# Fitting a minibinder to the FMN reductase NtaB

This site on NtaB, an NADH-dependent FMN reductase from Alphaproteobacteria, combines nonpolar side chains, exposed backbone groups and positive charges. A binder has to cover the greasy surface while compensating the polar groups for any water it displaces. Every structure and outcome here is a prediction, with no measured affinity behind it.

The target sequence: MHATITTEPDLIDARKLRDVFGSFATGVTVVTSIGENGAPVGLVVNSFSSVSLDPPQILWSIGLSSPSHKAFCTHPGFAVNVMGADHKDETMRFCTPSEDKFKDVDWWAGNHGVPVLSNAVATLECETEKRIVSGDHEIFIGRVLRVDSRDAAPLIFHRGQFAQLGQSL

The starting minibinder, 77 residues long: SRYDALSEEDQRLYDEARAAVGDPAALYAALREVVEAYGDAVGEDFVFAVMMDGPSRRTMQDFVEDLLEELYRRRQQ

Modelled complex:
């Protein structure tokens, strides 16, 4: 047991890791559901990805420390709302710790009563099919029930900053 | 130290953010004060990065240390 004492290769600096993750530009989503008290919940994440076309499946992940985590574990449905460039302020609203994130937000009740945001560029209404705890997050795999989209520019997040999609190459 | 180089007001802003680690609502409020004071240096994008995805205590700590660096950098201007 004397061979190794560490160089600390297991200690990747968290700030460096976030910077590296940020090099992968993403869209921005609000994931919505219903809490145990029946009130709407919503959380901003950029972890959305497609998984499968047949059957239609997506994934996203949530921090285990999120106050919304239990709602997503207990309610069968959720919606992924892809946010548009014109609605950065609405997106920031869902990052705000407040009693009513939905007060001035235009939304309608979709499958399972789940809020669907009227201002989204695209929406995917889902049922949770599988959950996998991994590190400090839980991965949700959702079966897609209904989709909609409109022709609008997406909100981009890159290197810790909001950005706009540039011209097509 | 970087903290010691800050103005008294910047030290107060940092101290409030640091004390709020572990309480997302308190940290949000502390960060709003910084944005109100310094929009260019610590803006809405920083608040978003901190608050996205329900931050853990460790995530809040890391961003508060980033805040110290940003406040220090501002004094170099």
């Amino acid at each position: 047991m004397h061979a190794t004492i560490t160089t600390e290769p297991d200690l990747i600096d968290a700030r460096k890791l976030r910077d590296v993750f940020g090099s992968f530009a993403t869209g921005v989503t609000v994931v919505t559901s219903i809490g145990e008290n029946g009130a709407p919940v919503g959380l901003v994440v950029n972890s959305f990805s497609s998984v499968s076309l047949d059957p239609p499946q997506i994934l996203w992940s949530i921090g285990l420390s999120s106050p919304s985590h239990k709602a997503f574990c207990t309610h069968p449905g959720f919606a992924v709302n892809v946010m548009g460039a014109d609605h950065k302020d609405e997106t920031m609203r869902f990052c705000t710790p407040s009693e009513d994130k939905f007060k001035d937000v235009d939304w309608w009740a979709g499958n399972h009563g789940v809020p669907v945001l009227s201002n989204a560029v695209a929406t995917l209404e889902c049922e949770t099919e599988k959950r996998i705890v991994s590190g400090d997050h839980e991965i949700f795999i959702g079966r897609v029930l209904r989709v909609d989209s409109r022709d609008a520019a997406p909100l981009i997040f890159h290197r810790g900053q909001f950005a706009q999609l540039g011209q097509s190459l | 130290s970087r903290y010691d180089a800050l103005s008294e007001e910047d030290q107060r802003l940092y101290d409030e953010a640091r004390a709020a680690v572990g309480d997302p609502a308190a940290l949000y409020a502390a960060l709003r004060e910084v944005v109100e004071a310094y929009g260019d240096a610590v803006g809405e994008d920083f608040v978003f990065a901190v608050m996205m995805d329900g931050p853990s205590r460790r995530t809040m700590q890391d961003f508060v240390e980033d805040l110290l660096e940003e406040l220090y950098r501002r004094r170099q201007q």

Replacements are always in the binder, and each trial is built on and compared with the parent, the best design so far.

## Trial 1: F48A and E70A

F48A with E70A is predicted to diminish binding. Binder F48, on helix 3, sits among target V28, V44, M92, C95, F157 and F162, while E70 on helix 4 has no steady partner. Lost nonpolar packing is a possible cause, but the variant cannot be placed reliably and neither replacement is isolated.

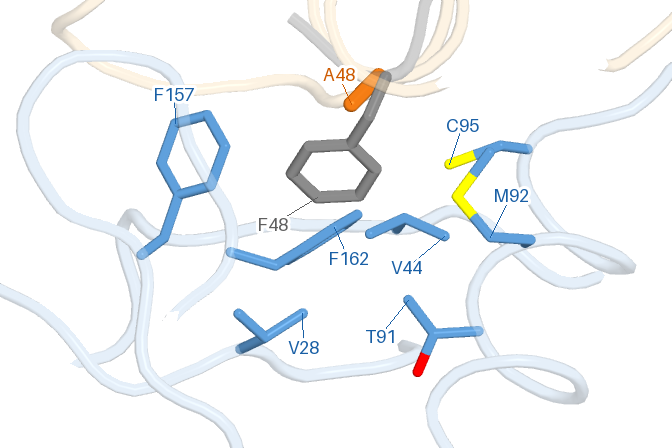
F48A among target V28, V44, M92, C95, F157 and F162, with the old side chain gray, the new one orange and target residues blue. Throughout, dashed lines are the polar contacts of just the one model drawn; the text counts only contacts that most of the models share.

## Trial 2: D45Q and M51L

With D45Q and M51L, both on helix 3, the design ranks far worse. Binder D45 pairs with target K88 and hydrogen-bonds to the F162 backbone, while binder M51 rests on target C95 and P97. Glutamine gives up the charge and leucine is shorter and branched; either could explain why no convincing pose emerges.

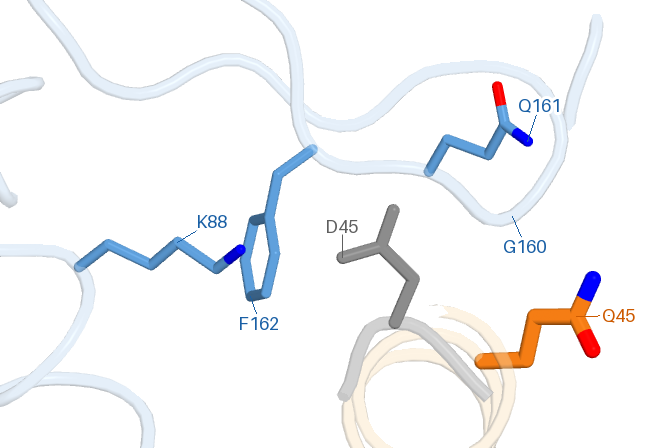
D45Q, laid onto the parent's pose, near target K88, Q161 and F162.

## Trial 3: D53V and F63I

D53V and F63I are expected to hurt badly. The binder's loop residue D53 hydrogen-bonds to target H137 and the backbones of V44 and G63, and binder F63, on helix 4, lies against target R18. Placement becomes uncertain, perhaps because valine's side chain cannot hydrogen-bond and isoleucine offers arginine no aromatic face.

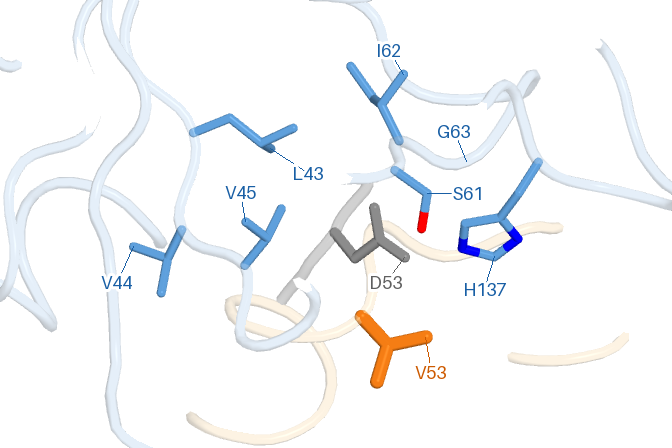
D53V, overlaid on the parent's pose, beside target V44, G63 and H137.

## Trial 4: D53V and G54A

Pairing D53V with G54A is also far inferior by the score. Binder G54 only grazes target L43, S65 and S66, but glycine may permit a loop shape that alanine resists. No reliable pose results, and suspicion falls on the repeated D53V, although it is never tested alone.

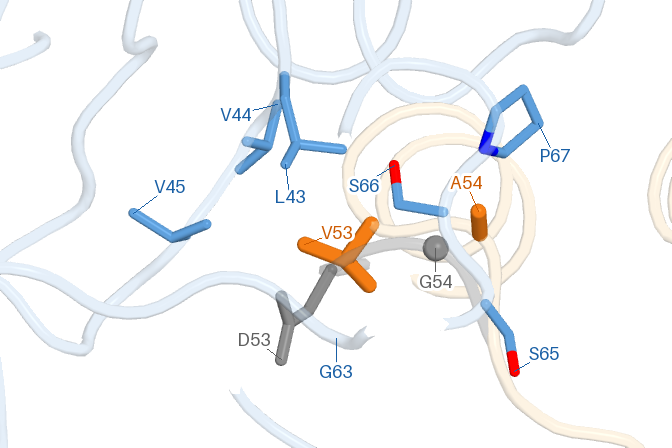
D53V and G54A, laid onto the parent's pose, near target L43, V44, G63 and S65.

## Trial 5: A49S and D62L

A49S with D62L is predicted to boost binding greatly, and both pass into the new parent. On helix 4, binder D62 had a salt bridge to target R18; leucine instead lies against target A14 and R15, plausibly suiting the alanine methyl and arginine's hydrocarbon stem. Binder S49, on helix 3, just brushes target F157 and G160.

Elsewhere, binder Y28 and E44 gain contact with target C95 and M92, respectively. Binder D53 trades its bond to the target G63 backbone for one to N46, and binder D45 lets go of target F162. The credit cannot be divided between the replacements.

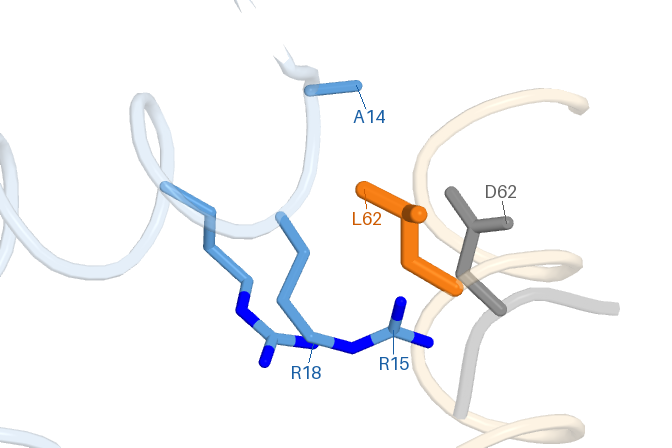
D62L beside target A14, R15 and R18.

## Trial 6: V47F and D66F

The modelled interface deteriorates sharply with V47F and D66F. In the parent, V47 touches target M92, and binder D66 bridges target R15 and R18. The rings remove that charge pairing and may crowd helix 3, though there is no dependable pose to inspect.

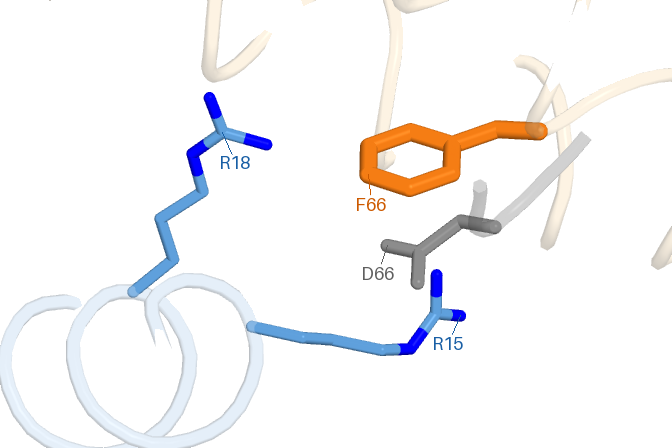
D66F beside target R15 and R18.

## Trial 7: M51R and D66T

M51R plus D66T ranks far worse. Arginine brings a charge to where binder M51 meets target C95, and neutral threonine cannot reproduce the salt bridges of binder D66. Both are plausible costs, but the variant's position is unresolved.

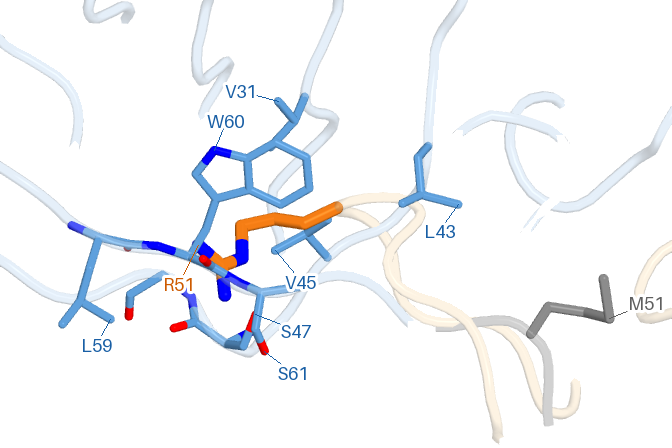
M51R, laid onto the parent's pose, with target L43, V45, S47 and S61 among the residues drawn.

## Trial 8: L62Q and F63D

L62Q and F63D are predicted to diminish binding severely. Binder L62 and F63 cover target A14, R15 and R18 with nonpolar surface, and making both polar leaves no trustworthy pose. An added acid near arginine apparently cannot make up for that packing.

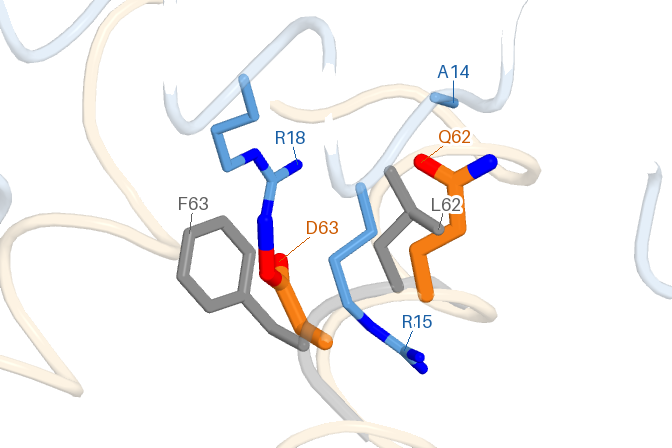
L62Q and F63D near target A14, R15 and R18.

## Trial 9: D45H and M52L

D45H with M52L is far inferior by the score. Histidine keeps contact with target Q161 and bonds to the G160 backbone, but the salt bridge to target K88 disappears. In the binder loop, leucine keeps target F157 while exchanging N46 for V44 and V45. The lost charge pair is a reasonable suspect, though the altered packing may contribute.

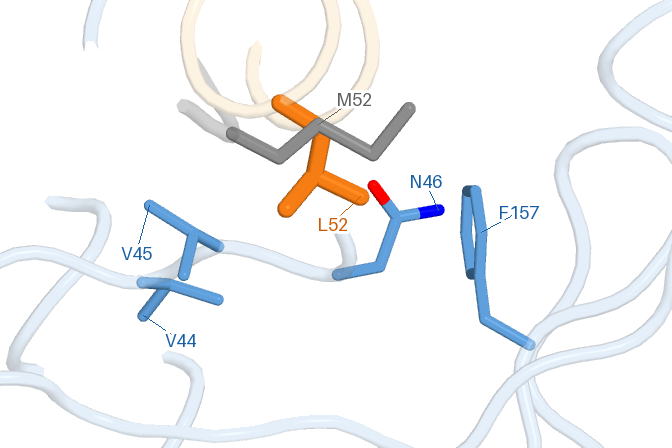
M52L among target V44, V45, N46 and F157.

## Trial 10: D45Q and L62W

D45Q and L62W are expected to hurt considerably. The charge facing target K88 goes again, and a bulky indole replaces the leucine against target A14 and R15. Without a credible pose, either could be responsible.

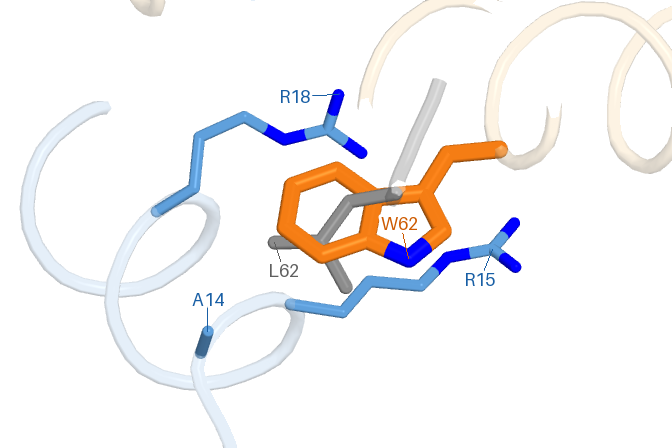
L62W beside target A14, R15 and R18.

## Trial 11: A41L and L62W

Combining A41L with L62W ranks far worse. Binder loop position 41 has no steady target contact before or after. Tryptophan reaches target R18 as well as A14 and R15, yet binder A25, Y28 and D53 lose their packing against target P97, C95 and V45, respectively. The larger ring may shift the whole binder, gaining local contact at a cost elsewhere.

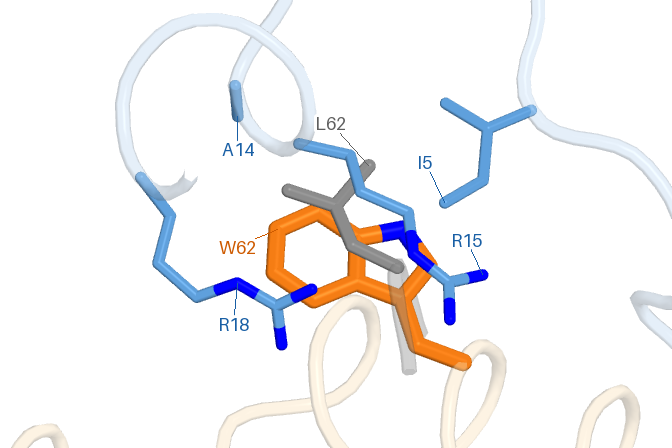
L62W with target I5, A14, R15 and R18.

## Trial 12: E44Y and L62W

With E44Y and L62W, the modelled interface deteriorates markedly. Binder E44 lies against target M92, where tyrosine may fit poorly, and the variant has no well-defined placement. Tryptophan at 62 has fared badly with three different partners, which suggests it is too large.

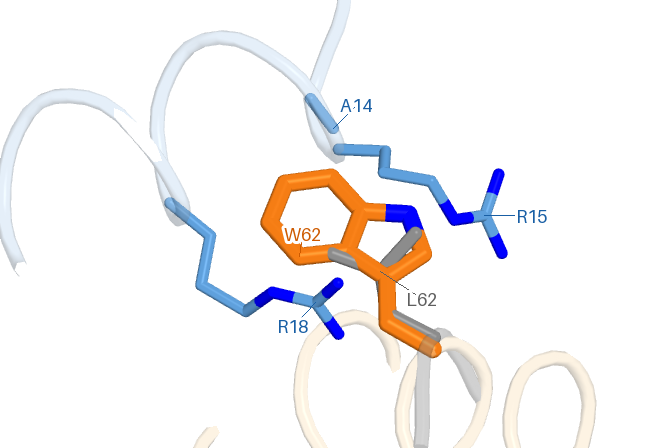
L62W, overlaid on the parent's pose, near target A14, R15 and R18.

## Trial 13: F48I and S49A

F48I with the reversion S49A is inferior by the score. Isoleucine retains target M92, C95 and F162 but no longer reaches V28, V44 or F157, while alanine skims the same residues as serine. Binder M52 gains target V45, and binder D53 loses packing against target S47. Isoleucine's branched shape, or the missing serine hydroxyl, may be the problem.

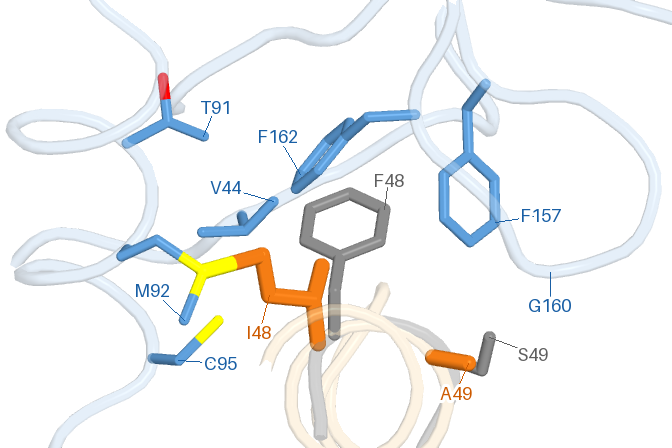
F48I and S49A near target M92, C95, F157, G160 and F162.

## Trial 14: R58I and F63L

R58I and F63L, both on helix 4, are predicted to diminish binding greatly. Binder position 58 only grazes target A14 either way, but leucine at 63 hardly reaches target R18. Binder D53 also loses its hydrogen bonds to target S47, and binder Y28 leaves target C95. This fits a role for an aromatic ring against the arginine, without clearing R58I.

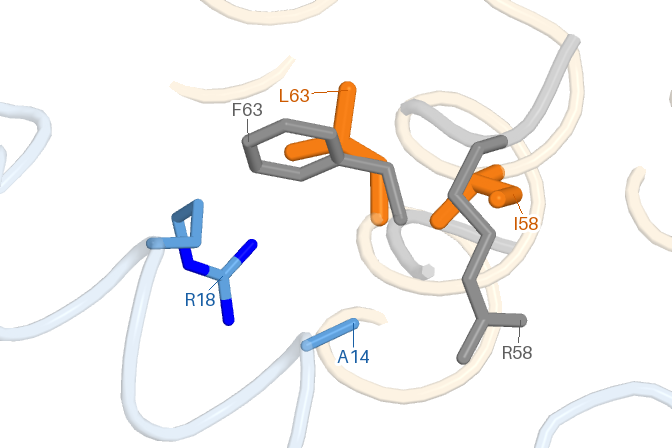
F63L and R58I beside target A14 and R18.

## Trial 15: F48A and F63Y

The modelled interface improves with F48A and F63Y, and this variant becomes the parent. Tyrosine keeps a ring against target R18, while alanine touches only target M92 and F162. Binder D45 and S49 gain hydrogen bonds to the target backbone at F162 and G160, respectively, although binder P55 loses its backbone bond to target S65.

The smaller side chain may let helix 3 settle closer. F48A ranked worse in trial 1, with another partner and parent, so its effect may depend on context, or tyrosine may outweigh its cost.

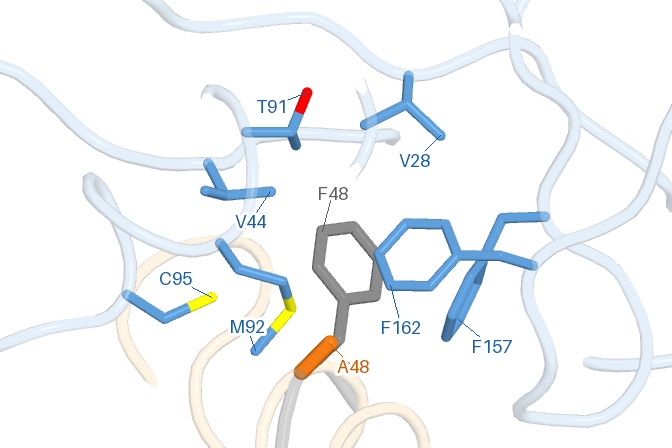
F48A among target V28, V44, M92, C95, F157 and F162.

## Trial 16: R58E and L62M

R58E with L62M ranks worse. Methionine covers target A14, R15 and R18 just as leucine now does, while glutamate loses the arginine's light contact with target A14 and D136. Binder E65 loses its salt bridge to target R15, and binder D53 its packing against target S47. Repulsion from target D136 is possible, but the contacts do not settle the cause.

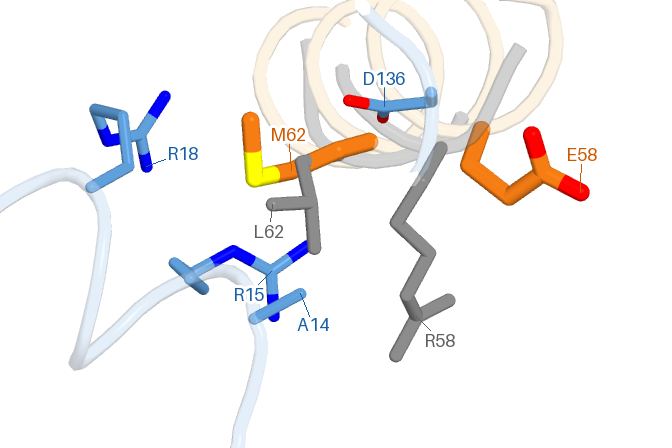
L62M and R58E near target A14, R15, R18 and D136.

## Trial 17: D45Q and G54Y

D45Q and G54Y are expected to hurt severely. In this parent, G54 makes a backbone hydrogen bond with target G63, a close approach that tyrosine could disrupt, and glutamine again removes the charge opposite target K88. The variant cannot be positioned with confidence.

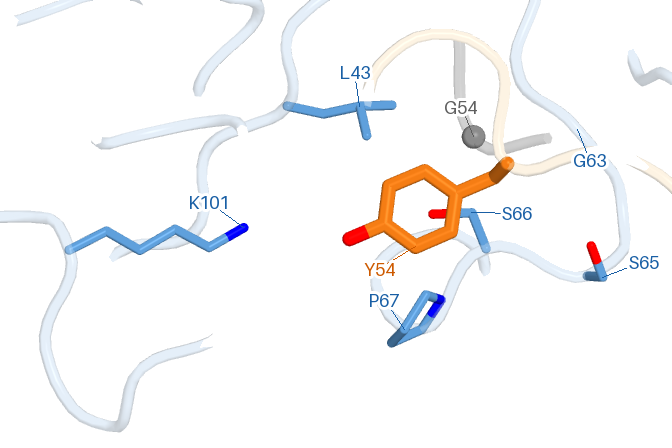
G54Y near target L43, G63, S65, S66 and P67.

## The resulting design

The best design comes from trial 15 and carries F48A, A49S, D62L and F63Y. It ranks far better than the start, and its interface is confidently predicted.

Its sequence: SRYDALSEEDQRLYDEARAAVGDPAALYAALREVVEAYGDAVGEDFVASVMMDGPSRRTMQLYVEDLLEELYRRRQQ

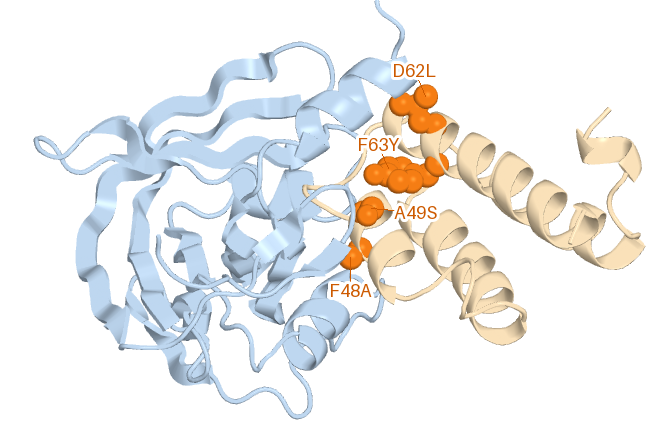
The final complex, with the target pale blue, the binder pale orange and side chains that differ from the start as orange spheres.

## What this target wants

Because replacements come in pairs, preferences at single positions remain inferences. On binder helix 4, the predictions favor leucine at 62, an aromatic ring at 63 and acids at 65 and 66, which together offer target R15 and R18 both packing and countercharge.

On helix 3, they favor aspartate at 45 facing target K88, with binder V47 and M51 covering target M92 and C95. Alanine suffices at binder position 48 alongside S49 and Y63. In the following loop, they favor keeping M52 for packing, and D53 and G54 for hydrogen bonds to the target backbone. On helix 2, the unvaried A25 and Y28 cover target P97.

The predictions argue against neutralizing binder D45, D53 or D66, enlarging G54, putting tryptophan at 62 or removing the ring at 63. They favor side chains that preserve the surrounding polar network over those that simply touch more of the target.